User: The target is a copper-binding protein from unclassified Limnohabitans.

Target sequence: MVKFLKPMLSVLVLCGGLSCGMTGMAQTAPQTPQTRSSAAAFTEAEVKKVDLSTGKVTLRHGEIKSLDMPPMTMVFTVKDKSLLQGVVAGDQVRFVVVSENGKLVITELVK

Starting nanobody, numbered sequentially along the chain: EVQLVESGGGLVQAGGSLRLSCVASGISSSLIRAAWYRQPPGNERDWVATITEDKIMYADSVKGRFTVSRDNAKNTLYLQMNSLEPEDTATYYCWDSTSKIWGQGTLVTVSS

All structures and outcomes discussed here are computed predictions, plausible but not verified by measurement.

What happens in the first trial, with tyrosine in place of Trp95 in the binder's CDR3 loop?

Model: It ranks about the same, so the starting design remains the template, the best design so far on which each trial builds. Trp95 rests against target Pro70 and hydrogen-bonds to the backbone of target Asp68. Tyrosine keeps only the proline contact, which suggests that a smaller aromatic ring suffices and the hydrogen bond adds little.

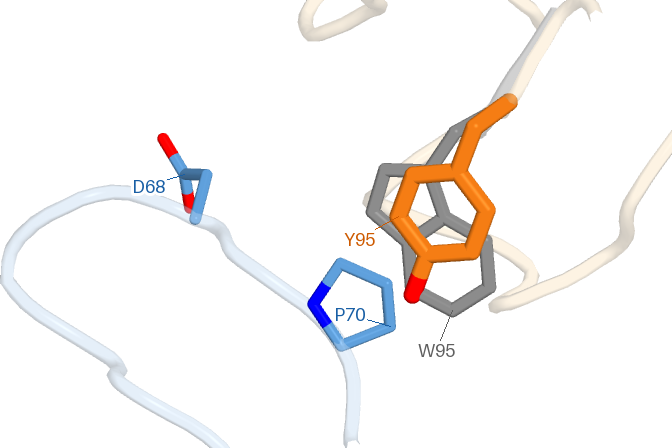
Tyrosine (orange) in place of binder Trp95 (gray), with target Asp68 and Pro70 (blue). Only one of the repeated predictions is pictured each time, with dashes for its possible hydrogen bonds; the text follows the consensus of the predictions, so the two can differ.

User: What about threonine in place of Ser30, proline in place of Glu53, arginine in place of Ser97 and lysine in place of Thr98?

Model: This combination ranks better and becomes the template. In CDR3, Ser97 touches target Asp68 and hydrogen-bonds to its backbone, whereas arginine trades that bond for a salt bridge to the acidic side chain. Binder positions 30, 53 and 98 make no lasting contact before or after, while framework Glu44 gains one with target Thr58. The new charge pair is a plausible cause, though it is not tested alone.

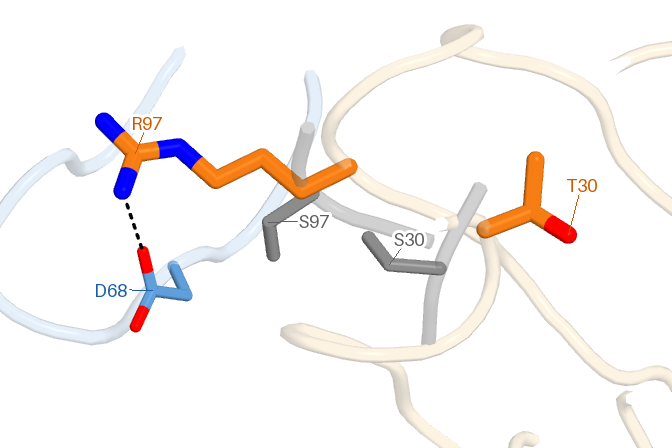
Arginine in place of binder Ser97 and threonine in place of Ser30, with target Asp68.

User: How does tyrosine fare in place of the new Arg97?

Model: It comes out far behind in the prediction, and the template stands. Tyrosine lacks the positive charge that pairs arginine with target Asp68. That loss may matter, but the variant cannot be placed reliably on the target, so its contacts are unknown.

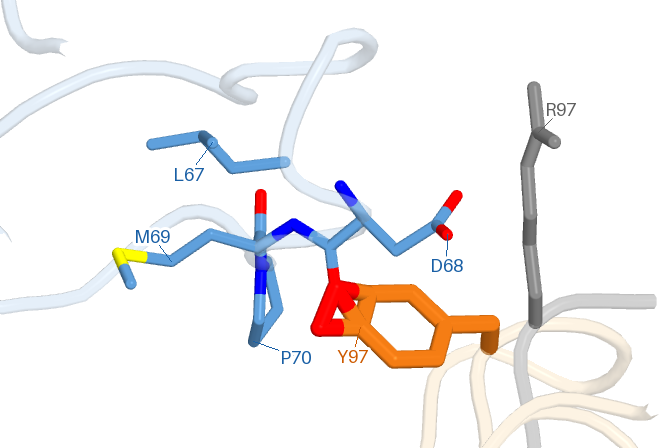
Tyrosine in place of binder Arg97, with target Leu67, Asp68, Met69 and Pro70.

User: And glutamate in place of Arg97?

Model: The substitution is computed to be unfavorable and is dropped. The salt bridge to target Asp68 disappears and the binder sits differently, with Glu97 hydrogen-bonding to target Ser99 and the backbone of target Gly102. Repulsion between two negative side chains may be what disfavors the earlier arrangement.

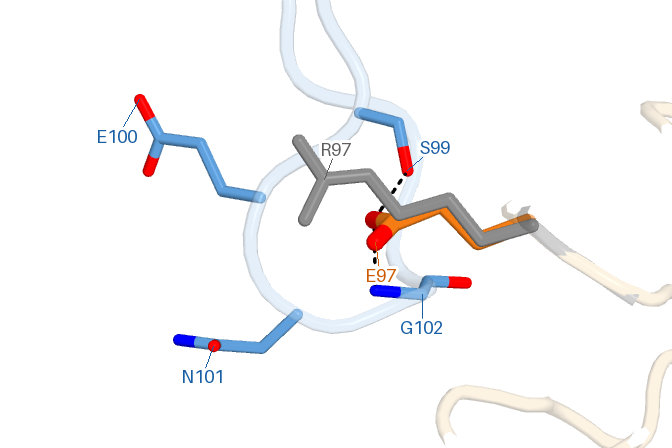
Glutamate in place of binder Arg97, with target Ser99 through Gly102 and the old binder overlaid on the new pose.

User: What does tryptophan do in place of Arg97?

Model: It is inferior by the score, so arginine stays. The large ring lies against target Glu63, Asp68 and Met69 but cannot form a salt bridge. At this acidic patch, broader contact apparently does not make up for a missing positive charge.

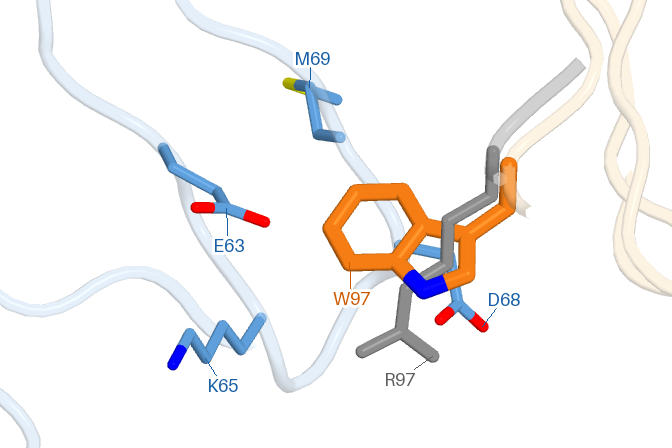
Tryptophan in place of binder Arg97, with target Glu63, Lys65, Asp68 and Met69.

User: Suppose the binder has lysine in place of Thr52, asparagine in place of both Tyr58 and Trp95, and lysine in place of Arg97?

Model: That design ranks far worse and is set aside. In the template, CDR2 residues Thr52 and Tyr58 only graze target Asp68 and Gly102, respectively, while Trp95 meets target Pro70. Lysine preserves the charge at 97, so losing the ring at 95 is one suspect. With four substitutions and no dependable model of the complex, the cause stays open.

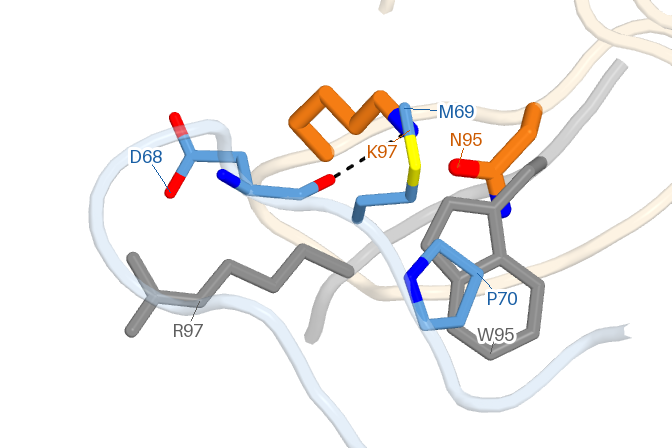
Lysine in place of binder Arg97 and asparagine in place of Trp95, with target Asp68, Met69 and Pro70.

User: What comes of glutamine in place of Arg33, leucine in place of Thr52, tryptophan in place of Tyr58 and alanine in place of Trp95?

Model: The set is computed to be strongly unfavorable, leaving the template unchanged. It removes both the CDR1 charge that pairs Arg33 with target Asp68 and the ring that covers target Pro70. Either loss could hurt, but no trustworthy binding arrangement emerges, and the CDR2 substitutions may contribute too.

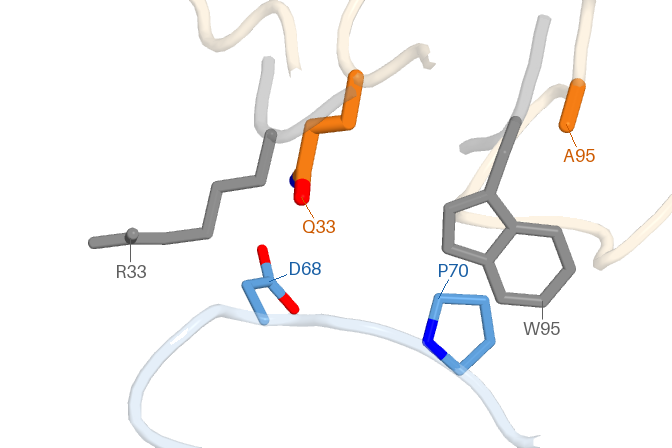
Alanine in place of binder Trp95 and glutamine in place of Arg33, with target Asp68 and Pro70.

User: How about glycine in place of both Ser28 and Ala59, with lysine in place of Arg97?

Model: This comes out far ahead in the prediction, and all three substitutions enter the template. The contacts do not explain so large a gain. Lys97 touches target Asp68 and forms a salt bridge with it, just as arginine does. Binder position 28 still has no stable contact, and 59 still only brushes target Gly102. Glycine's backbone freedom or lysine's smaller charged tip might ease the fit, but neither is isolated.

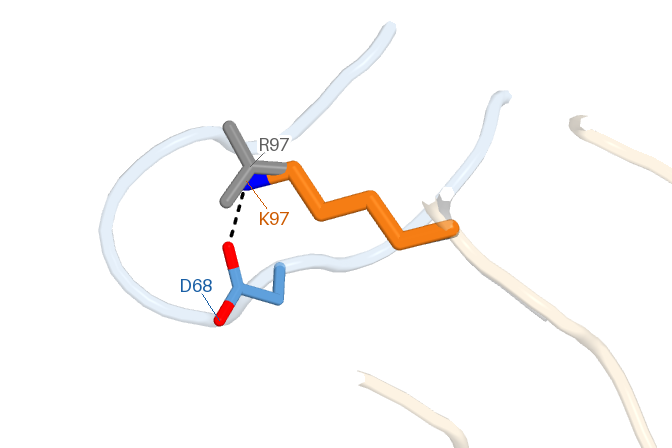
Lysine in place of binder Arg97, with target Asp68.

User: What follows from alanine in place of Ser29, glutamate in place of Asp54 and arginine in place of Lys97?

Model: The modelled interface deteriorates sharply, so none is kept. Arg97 forms salt bridges with both Glu63 and Asp68 of the target, while binder Asp60 loses its contact with target Gly102. Binder positions 29 and 54 have no persistent partner in either design. An extra salt bridge evidently does not guarantee a better prediction.

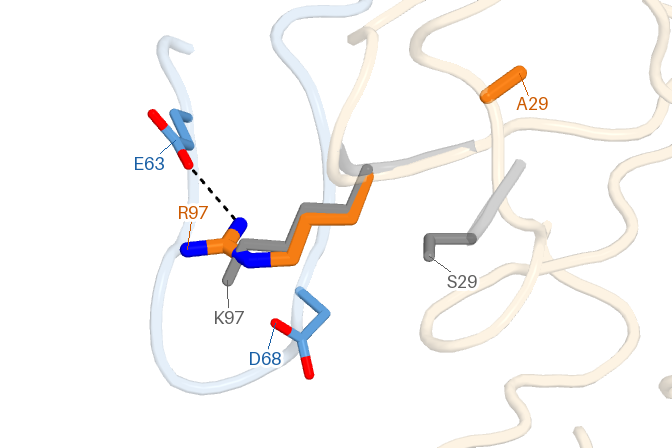
Arginine in place of binder Lys97 and alanine in place of Ser29, with target Glu63 and Asp68.

User: And glycine in place of both Arg33 and Thr50, leucine in place of Tyr58 and histidine in place of Gly59?

Model: The variant is far inferior by the score and is discarded. Glycine cannot reproduce Arg33's salt bridge to target Asp68, while the three replaced CDR2 residues make only glancing contacts with target Leu67 or Gly102. Lost charge or added bulk at 59 could be responsible, but the variant's placement is too uncertain to say.

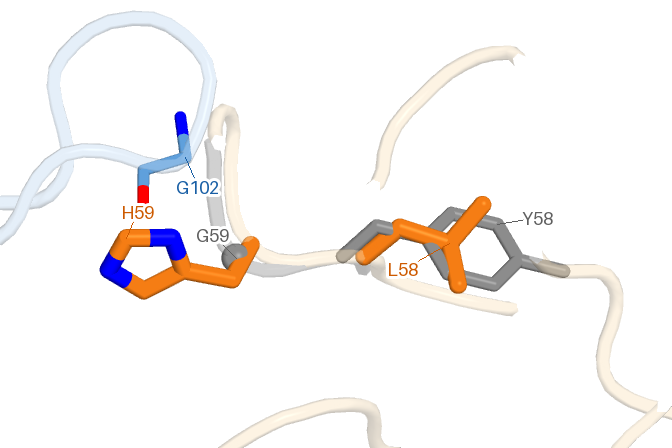
Histidine in place of binder Gly59 and leucine in place of Tyr58, overlaid on the earlier design's pose, with target Gly102.

User: What about valine in place of Thr52, phenylalanine in place of Trp95 and arginine in place of Lys97?

Model: It ranks far worse, and the template holds. Val52 loses a faint contact with target Asp68, and Phe95 keeps target Pro70 but no longer reaches Asp68. Arg97 retains the salt bridge and adds a hydrogen bond to the backbone of target Leu67.

Elsewhere, binder Met57 and Tyr58 engage target Gly102, and binder Asp60 pairs with target Lys103. Meanwhile, framework Tyr37, Glu44 and Trp47 lose target Pro70, Val75 and Gly102, respectively. The lost packing may outweigh the gains, though no single substitution can be blamed.

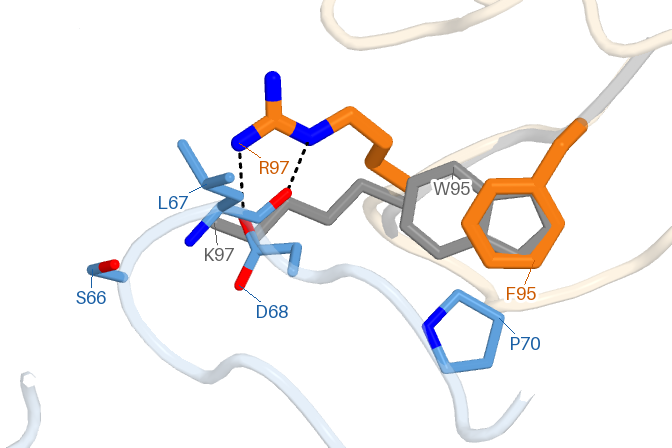
Arginine in place of binder Lys97 and phenylalanine in place of Trp95, with target Ser66, Leu67, Asp68 and Pro70 and the old binder overlaid on the new pose.

User: What does alanine in place of Ser29 do alone?

Model: It comes out about level and is not adopted. Neither side chain at this CDR1 position makes regular contact with the target. The earlier setback involving Ala29 therefore more likely stems from its companions, Glu54 and Arg97, or from the combination.

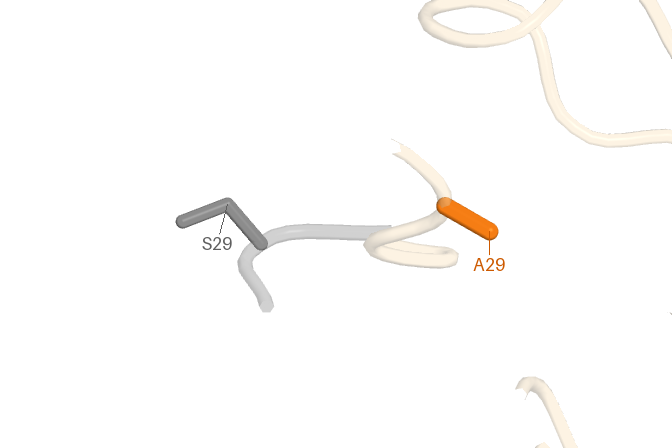
Alanine in place of binder Ser29, with the old binder overlaid on the new pose and no target residue close enough to draw.

User: How does the binder fare with asparagine in place of Tyr58, serine in place of Gly59 and leucine in place of Lys97?

Model: It falls far behind in the prediction, so the template is retained. Leucine still touches target Asp68 but offers a nonpolar surface where there was a salt bridge. Binder positions 58 and 59 still skim target Gly102, while binder Glu44 loses target Val75 and Trp95 loses target Asp68. The missing charge is a likely contributor, in line with the single substitutions at 97.

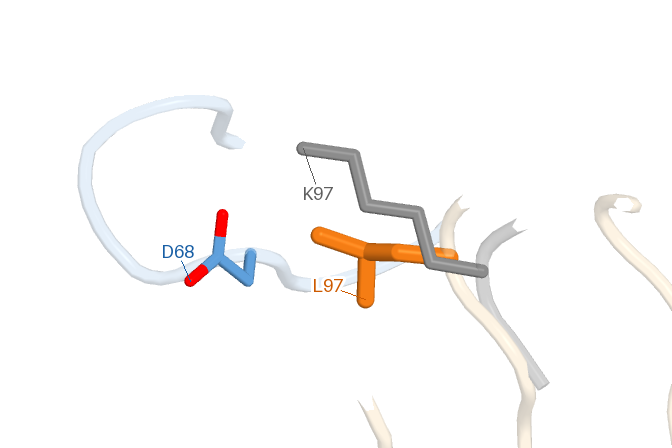
Leucine in place of binder Lys97, with target Asp68.

User: And glutamate in place of Ile32?

Model: The ranking is essentially unchanged, and isoleucine stays. This CDR1 position has no consistent target contact with either residue, which may be why it tolerates a charge. Binder Trp95 loses its contact with target Asp68 at no apparent cost.

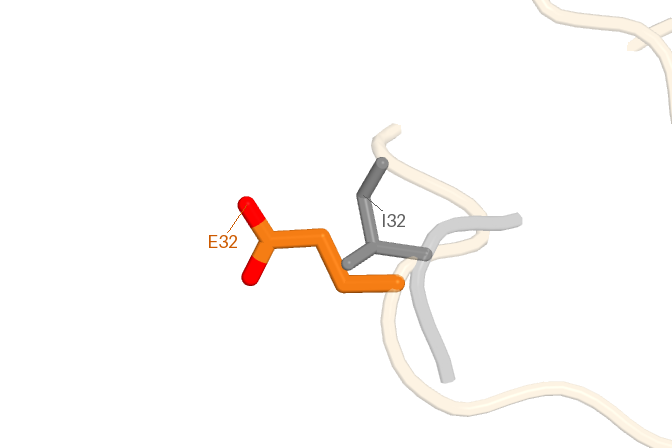
Glutamate in place of binder Ile32, with no target residue near enough to show.

User: What happens with tryptophan in place of Tyr58?

Model: The substitution is computed to be roughly neutral and is not carried forward. Both rings make only marginal contact with target Gly102, so the larger one seems to find no additional surface to cover. Binder Trp95 again parts from target Asp68.

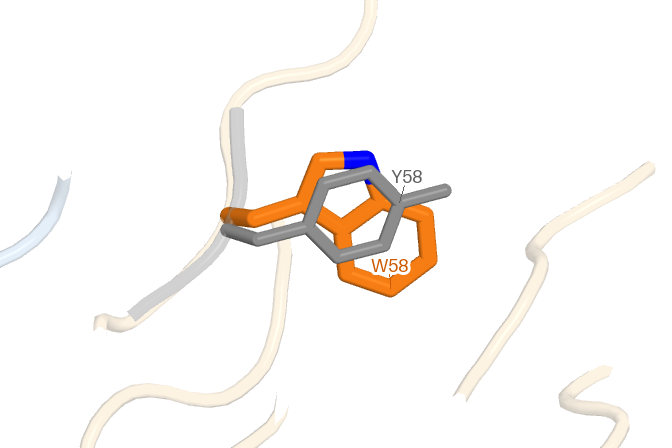
Tryptophan in place of binder Tyr58, with no target residue within drawing range.

User: What about lysine in place of Thr50, serine in place of Thr52 and phenylalanine in place of Gly59?

Model: With these CDR2 substitutions the modelled interface deteriorates greatly, and the template stays. Thr50 grazes target Leu67, and lysine extends that light contact to Asp68 and Met69. Ser52 loses its slight contact with target Asp68, while Phe59 settles against target Gly102. Framework Tyr37 and Trp47 both lose target Met69, and Trp95 loses target Asp68. The added bulk may disturb the aromatic packing around that methionine.

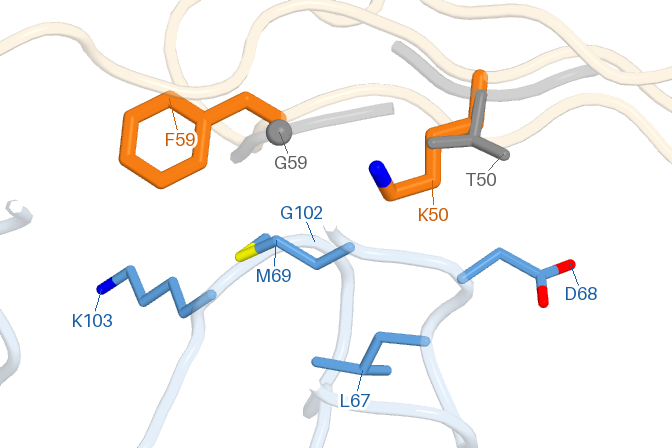
Lysine in place of binder Thr50 and phenylalanine in place of Gly59, with target Leu67, Asp68, Met69, Gly102 and Lys103.

User: And aspartate in place of Ile32, alanine in place of Gly59 and arginine in place of Lys97?

Model: By the score this is far inferior, so it is dropped. Binder position 32 stays without a firm contact, 59 still brushes target Gly102, and Arg97 adds a salt bridge to target Glu63 beside the one to Asp68. These contacts do not explain the decline. Every return to arginine so far ranks far worse, hinting that this template prefers lysine, but other substitutions always accompany it.

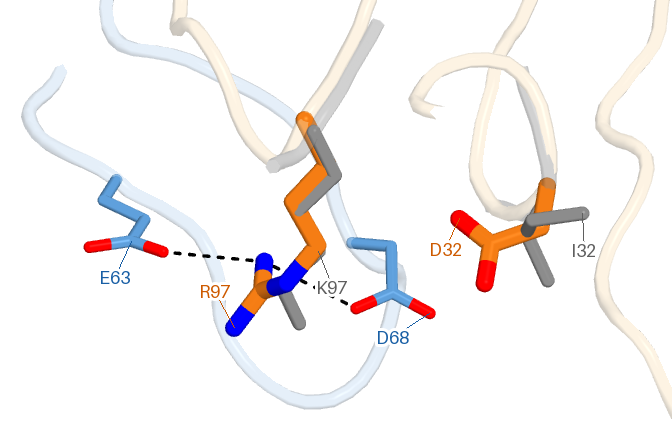
Arginine in place of binder Lys97 and aspartate in place of Ile32, with target Glu63 and Asp68.

User: What does arginine do in place of Met57?

Model: The modelled interface improves, and this design becomes the template. Methionine at this CDR2 position has no sustained contact with the target. Arginine lies against target Leu67, hydrogen-bonds to its backbone and forms a salt bridge with target Asp68, although binder Trp95 loses its Asp68 contact. The gain belongs to this one substitution, probably because a long, positively charged side chain can reach both the backbone and the acid of the target loop.

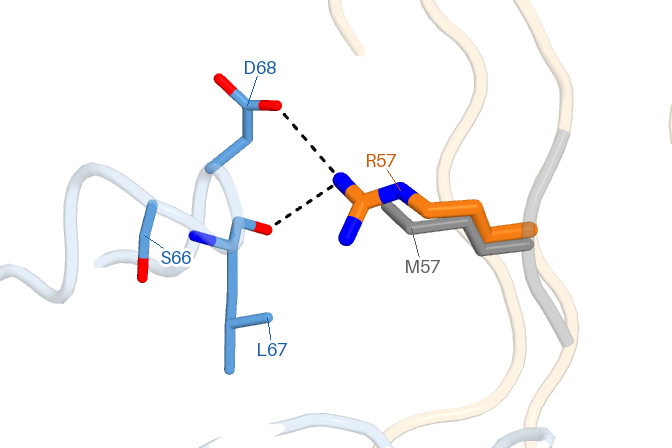
Arginine in place of binder Met57, with target Ser66, Leu67 and Asp68.

User: How about glycine in place of Arg33, leucine in place of Thr50 and tyrosine in place of Lys97?

Model: That variant ranks far worse and is not kept. In the template, Arg33 and Thr50 touch the target only lightly, whereas Lys97 holds a salt bridge to target Asp68. The variant has no reliable pose to inspect, but the result echoes that of tyrosine alone at 97, making that substitution a reasonable suspect.

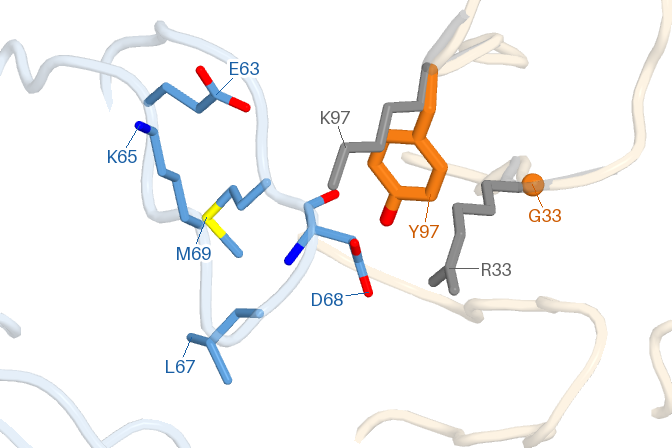
Tyrosine in place of binder Lys97 and glycine in place of Arg33, overlaid on the earlier design's pose, with target Glu63, Lys65, Leu67, Asp68 and Met69.

User: Which design is best overall?

Model: The one from the Arg57 trial, which ranks far better than the start and has a confidently predicted interface. It carries Gly28, Thr30, Pro53, Arg57, Gly59, Lys97 and Lys98.

Final sequence: EVQLVESGGGLVQAGGSLRLSCVASGIGSTLIRAAWYRQPPGNERDWVATITPDKIRYGDSVKGRFTVSRDNAKNTLYLQMNSLEPEDTATYYCWDKKSKIWGQGTLVTVSS

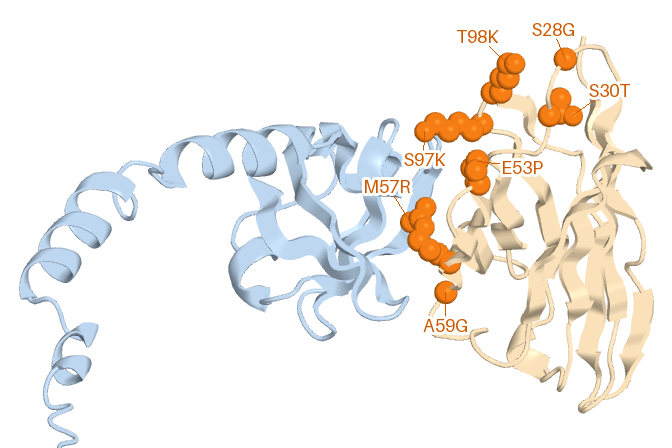
The whole final complex, with the target pale blue, the binder pale orange and side chains that differ from the start as orange spheres.

User: What does this target want from a binder?

Model: The predictions favor positive side chains around target Asp68: arginine at binder position 57, which also engages target Leu67, and a basic residue at 97. Lysine looks preferable there, though it is never compared with arginine in isolation.

They also favor aromatic cover for the neighboring nonpolar surface. Binder Tyr37, Trp95 and Trp102 meet target Pro70, with tyrosine serving about equally at 95 in the starting design. Binder Tyr37 and Trp47 share target Met69 and reach target Met72 and Leu104, respectively. Around them, binder Glu44 lies on target strand residues Thr58, Thr73 and Val75, binder Arg45 meets target Met72, and binder Asp60 makes a backbone hydrogen bond with target Gly102. These framework residues are never substituted, so their importance is inferred from contacts.

The predictions disfavor acidic or aromatic residues at 97. Leucine there, nonaromatic residues at 95, removal of Arg33 and replacement of Gly59 also warrant caution, although each appears only in combinations. What they favor overall is charge pairing with target Asp68 that leaves the framework's packing intact.